A cysteine in a loop, followed directly by a proline and a threonine, marks an otherwise largely charged patch on ADP-ribosyl-(dinitrogen reductase) hydrolase from Xanthomonadaceae. This enzyme was the target for a helical minibinder of 90 residues.

Target sequence: MVYIHSTARRNGPGIVSKEFKISAKVLEKLREKHGVSREEVHEAFLNRTGPMFSDDREDHRTDPPTMWFCSVTDRNRILKVLYVEREDFFYIKSAYCPTDGSDDLYVKLCAREGVTISLP

Starting binder sequence: LRELREAIYARLEELDAEYRRVMRLYQANRRRVKAFVRANGGLENLSPEAQEVLERFEATAEKFGREIARIDERMSALERLLREVEKALQ

Every structure here was computed, and every statement about binding was inferred from those models rather than measured.

## Variant 1: Arg30Pro

The starting design could not be placed reliably on the target, so Arg30, in its first helix, had no assignable partners. Swapping it for proline reduced predicted binding. The placement stayed uncertain, and proline, which lacks a backbone amide hydrogen, may have disturbed the helix.

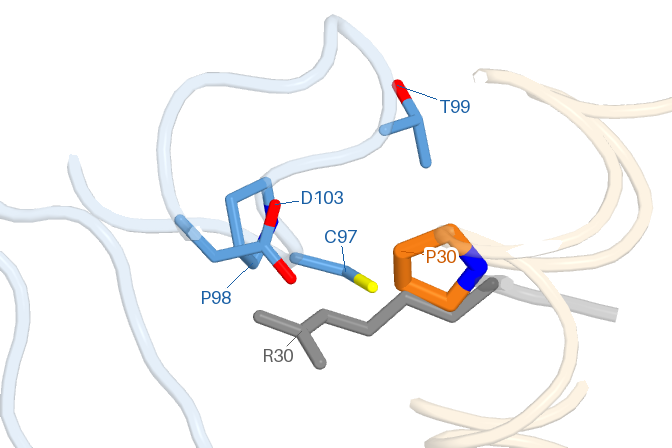
Arg30Pro, with the old binder laid onto the new pose, showing the old side chain in gray, the new in orange and target Cys97, Pro98, Thr99 and Asp103 in blue. These views use one predicted model apiece and draw its polar contacts as dashes; the text goes by what most predictions agree on, which may be fewer bonds.

## Variant 2: Lys34Tyr

Tyrosine replaced the binder's Lys34, one turn further along and likewise without defined contacts. Predicted binding was reduced. No dependable complex emerged to show why.

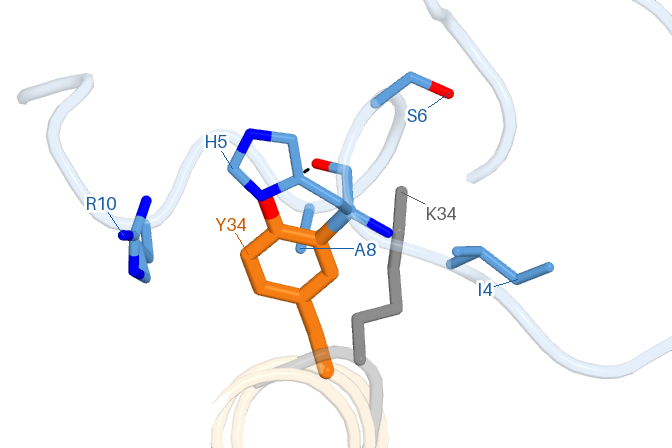
Lys34Tyr near target Ile4, His5 and Arg10, with the old binder laid onto the new pose.

## Variant 3: Glu73Gln

In the binder's second helix, Glu73, whose partners were also unknown, became glutamine. This left predicted binding essentially unchanged, and the starting design was retained. The glutamine only grazed target Arg31 and Ser37, suggesting a peripheral position.

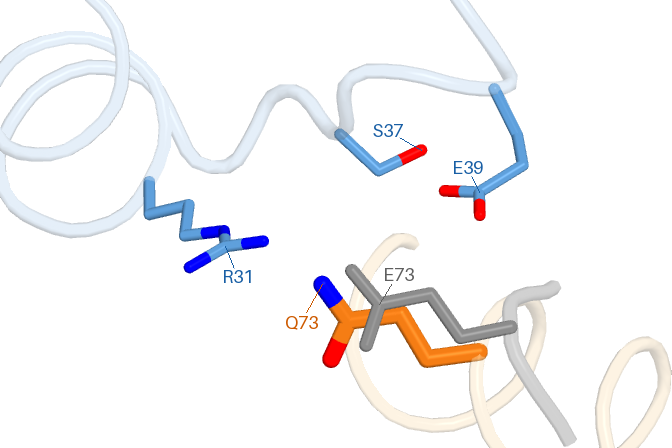
Glu73Gln with target Arg31, Ser37 and Glu39.

## Variant 4: Glu62Tyr

Glu62, another second-helix residue with no settled contacts, was swapped for tyrosine. Predicted binding was reduced relative to the start. The binder still had no clear location, leaving no contacts to explain the loss.

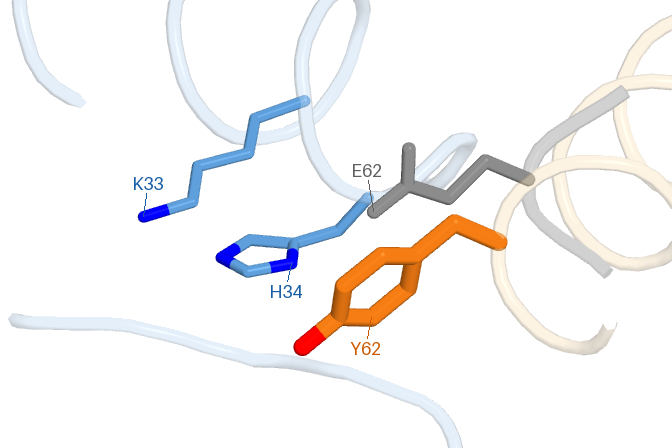
Glu62Tyr with target Lys33 and His34.

## Variant 5: Glu62Asp

The same glutamate was shortened by one methylene group to aspartate. Predicted binding improved greatly, making this the best design so far. The binder now took a definite position, with Asp62 resting against target Lys33 and His34 and hydrogen-bonding to the histidine. Since both acids carry the same charge, the shorter side chain probably fitted better where the helix approached the target.

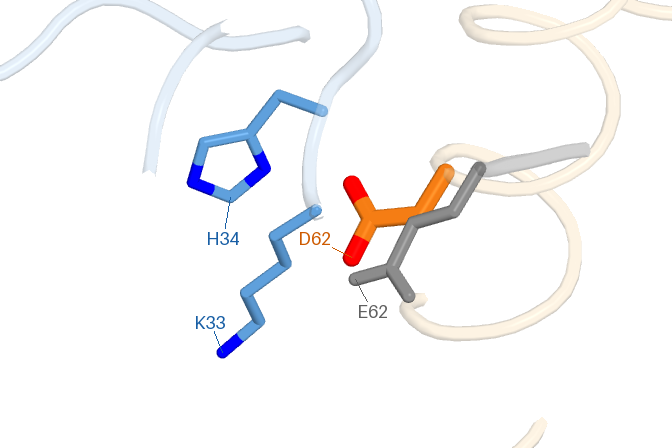
Glu62Asp with target Lys33 and His34.

## Variant 6: Asp62Ala

Alanine replaced Asp62, removing the carboxylate that bonded to target His34. Predicted binding was about unchanged, and aspartate was kept.

Ala62 still touched His34, but the binder shifted. Its Tyr26 traded a hydrogen bond to the backbone of target Ile78 for one to Arg77, while its Tyr19 and Arg30 gained bonds to the target backbone at Arg75 and Pro98, respectively. Binder Ala61 left target Cys97, and binder Arg66 lost its bond to the backbone of target Lys33. These changes may have balanced out, and compactness at position 62 seemed to matter more than charge.

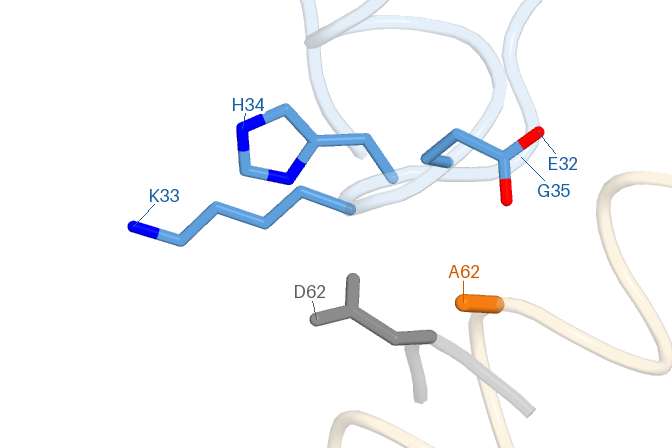
Asp62Ala with target Glu32, Lys33, His34 and Gly35.

## Variant 7: Arg30Lys

In the best design so far, Arg30 lay against target Ile78 and Cys97, formed a salt bridge with Asp103 and hydrogen-bonded to the backbone of Pro120. With lysine in its place, predicted binding was sharply reduced. The complex became uncertain despite the conserved charge, perhaps because a single amino group could not reproduce the reach and hydrogen bonding of arginine's guanidinium.

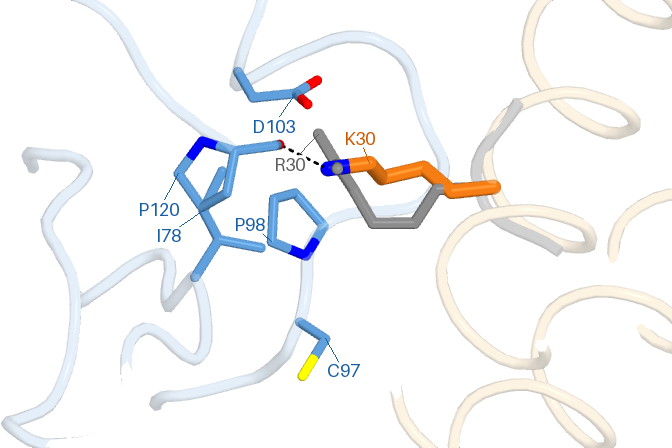
Arg30Lys with target Ile78, Cys97, Asp103 and Pro120.

## Variant 8: Arg30Glu

Glutamate reversed the charge of Arg30, the partner of target Asp103. A large reduction in predicted binding followed. No reliable arrangement remained, plausibly because an acid would repel Asp103 and sit poorly against nonpolar Ile78 and Cys97.

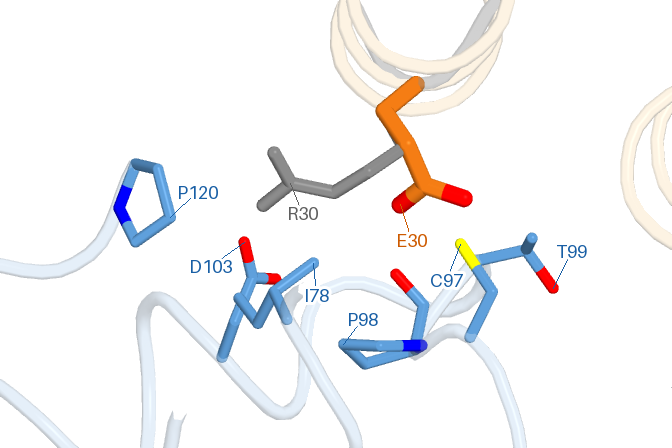
Arg30Glu, laid onto the earlier design's pose, with target Ile78, Cys97, Asp103 and Pro120.

## Variant 9: Arg30Leu

Leucine replaced Arg30, which had made both nonpolar contacts with target Ile78 and Cys97 and polar ones with Asp103 and Pro120. Predicted binding improved, and the swap was carried forward alongside Asp62.

Leu30 nestled against target Ile78, Cys97, Pro98 and Thr99, and binder Met23 gained contact with target Asn76. Covering this mostly nonpolar patch with a branched hydrocarbon apparently more than repaid the lost salt bridge. Such burial releases ordered water without the cost of stripping water from a charge.

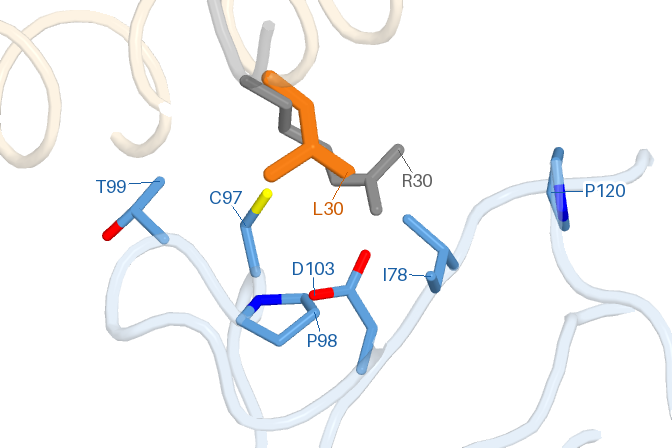
Arg30Leu with target Ile78, Cys97, Pro98 and Thr99.

## Variant 10: Asp62Lys

Asp62, which sat against target Lys33 and His34, was changed to lysine. Predicted binding was greatly reduced, and the binder lost its defined position. Repulsion from Lys33 may have contributed, but size offered the broader explanation: glutamate, tyrosine and lysine all fared poorly where aspartate and alanine were accommodated.

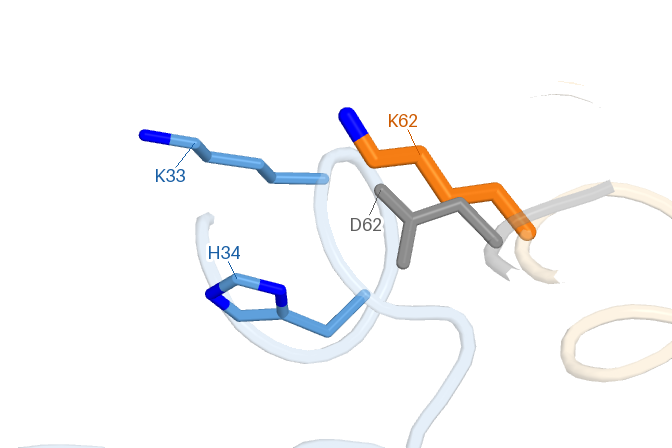
Asp62Lys with target Lys33 and His34.

## Variant 11: Arg66Val

Binder Arg66, in the second helix, leaned on target Lys33 and hydrogen-bonded to its backbone. Substituting valine strongly reduced predicted binding. Val66 merely brushed the target stretch from Arg31 to Gly35. It probably lacked both the length and the side-chain hydrogen-bond donor needed to hold that segment.

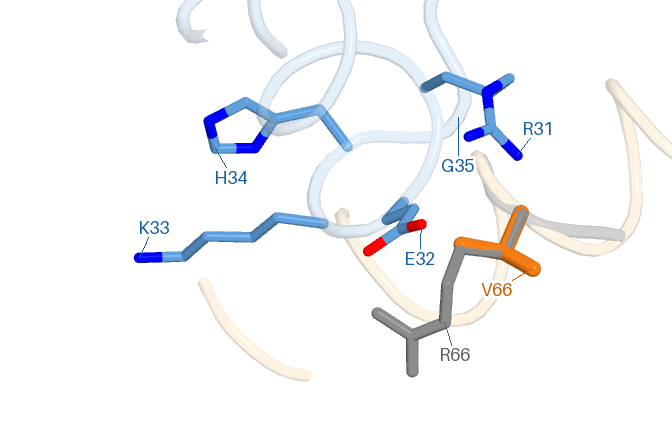
Arg66Val with target Arg31 through Gly35.

## Variant 12: Tyr19Phe

Phenylalanine took the place of first-helix Tyr19, which rested on target Arg75. Predicted binding was reduced by a wide margin, and the model no longer settled on a complex. Only a hydroxyl had been removed, and the original contact did not explain so large an effect. The polar group may have suited the charged surroundings better than a bare ring.

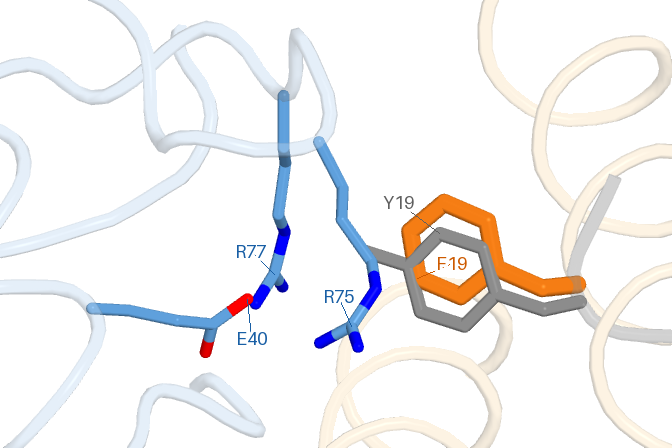
Tyr19Phe with target Glu40, Arg75 and Arg77.

## Variant 13: Gly65Tyr

Gly65, in the binder's second helix, lightly touched target His34, Gly35 and Arg77. Introducing tyrosine there reduced predicted binding severely. The binder could not be positioned with confidence, suggesting that there was no room for a ring.

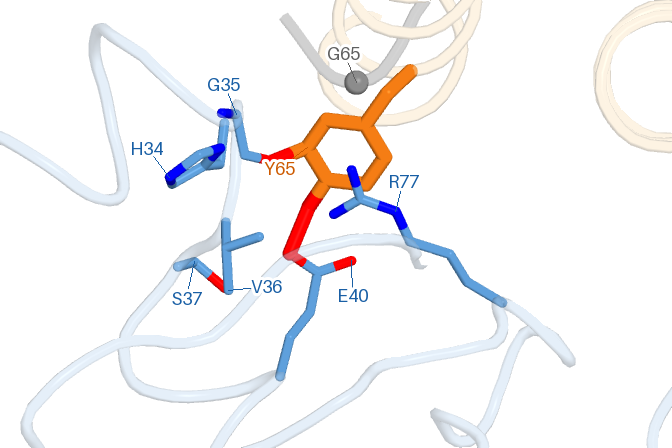
Gly65Tyr with target His34, Gly35, Glu40 and Arg77.

## Variant 14: Gly65Ser

Serine was tried at the same glycine, opposite target His34, Gly35 and Arg77. Predicted binding was again greatly reduced, with no trustworthy placement. As even this small side chain was rejected, glycine's value probably lay in letting the two backbones approach closely.

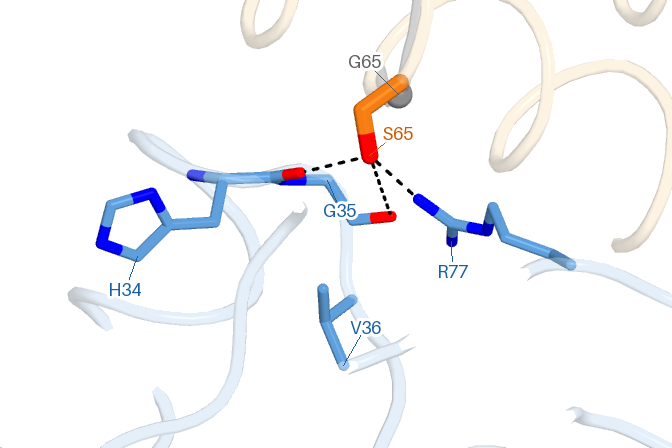
Gly65Ser with target His34, Gly35, Val36 and Arg77.

## Variant 15: Leu30Thr

Leu30, covering target Ile78, Cys97, Pro98 and Thr99, was swapped for threonine. The result was a steep reduction in predicted binding. The interface was no longer well defined, presumably because the shorter, more polar threonine offered neither leucine's coverage nor arginine's distant bonds.

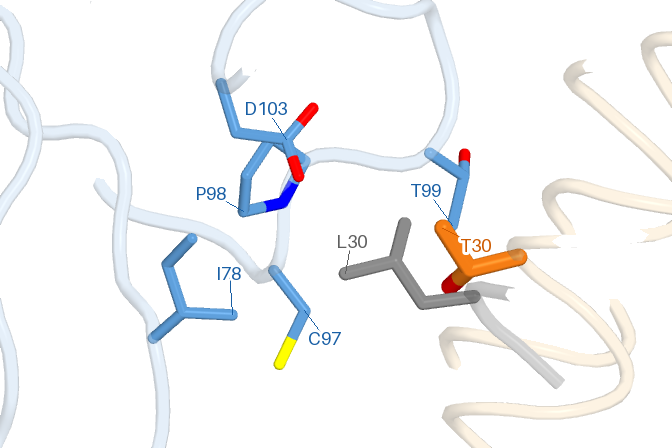
Leu30Thr with target Ile78, Cys97, Pro98 and Thr99.

## Variant 16: Leu54Ala

Alanine replaced second-helix Leu54, which made only glancing contact with target Thr99. Predicted binding improved, and this became the best design so far.

Ala54 had no consistent contact with the target, but binder Lys34 now lay against target Asp103. Trimming a bulky residue at the rim may have let the neighboring helix settle closer, although the contacts did not establish this.

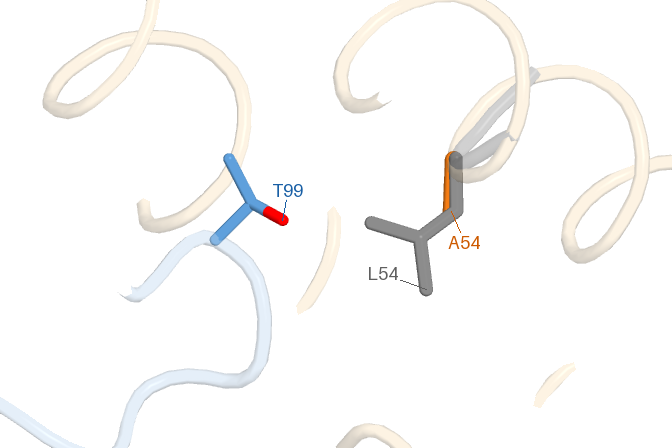
Leu54Ala with target Thr99.

## Variant 17: Ala69Thr

Ala69, a second-helix residue seated against target Gly35, became threonine. Predicted binding was reduced, so alanine stayed.

Thr69 kept that contact and added hydrogen bonds to the Gly35 backbone and to target Glu40 and Arg77. Binder Arg66 also reached Gly35, and binder Glu73 formed a salt bridge with target Arg31. However, binder Asp72 came close to the like-charged Glu40. The binder also lost the salt bridge from Asp16 to target Arg75 and the hydrogen bond from Gln27 to the backbone of target Asn76. These costs apparently outweighed the new bonds.

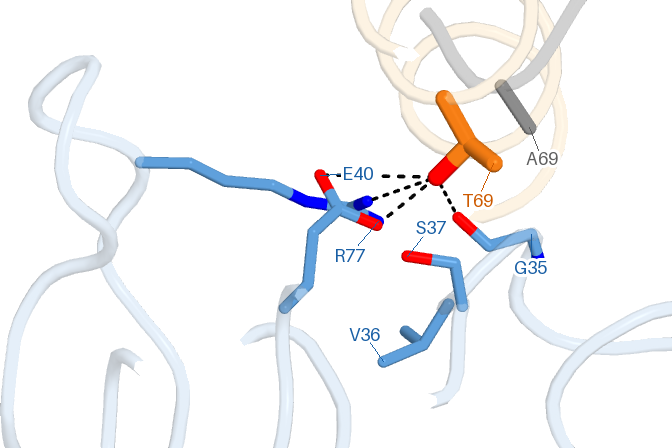
Ala69Thr with target Gly35, Glu40 and Arg77.

## Variant 18: Leu30Ser

Serine replaced Leu30 over the target patch around Ile78 and Cys97. Predicted binding was heavily reduced, and the binder's placement became indeterminate. Like threonine, serine was probably too short and polar to cover this surface.

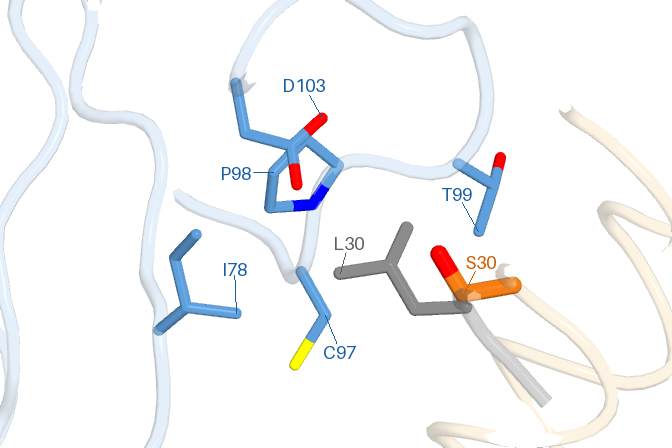
Leu30Ser with target Ile78, Cys97, Pro98 and Thr99.

## The final design and the site's preferences

The best design overall was variant 16, combining Glu62Asp, Arg30Leu and Leu54Ala. Its predicted binding was greatly improved over the start, and its interface was modelled with confidence.

Final binder sequence: LRELREAIYARLEELDAEYRRVMRLYQANLRRVKAFVRANGGLENLSPEAQEVAERFEATADKFGREIARIDERMSALERLLREVEKALQ

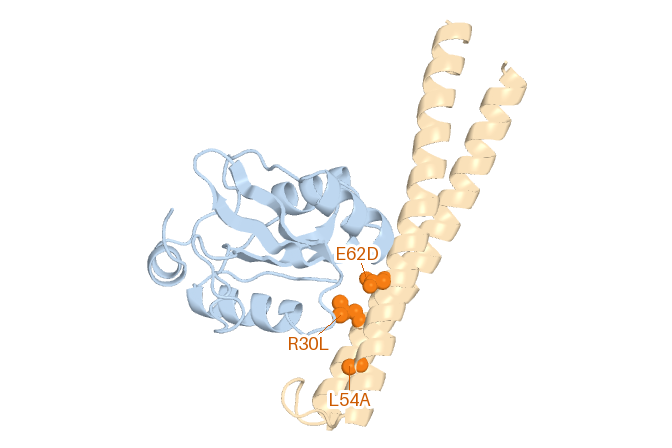
The final complex, with the target in pale blue, the binder in pale orange and the side chains that differ from the start as orange spheres.

On the binder's first helix, the predictions favored leucine at position 30 to cover target Ile78, Cys97, Pro98 and Thr99, with arginine a workable second choice. They also favored tyrosine over phenylalanine at 19, against target Arg75. In the final model, binder Tyr26 lay across target Arg77, Ile78 and Cys97 and hydrogen-bonded to the first two, though it was never varied. Salt bridges flanked this center, from binder Asp16 to target Arg75 and from binder Lys34 to target Asp103 and Asp104.

On the second helix, the predictions favored mostly small residues: aspartate or alanine at 62 beside target His34, glycine at 65, alanine at 69 against target Gly35, and alanine at 54 on the rim. The exception was Arg66, whose long side chain reached the backbone of target Lys33. The predictions argued against proline, lysine, glutamate or small polar residues at binder position 30, long side chains at 62, added bulk at 65, valine at 66, and new hydrogen bonds at 69 that came at the expense of contacts elsewhere.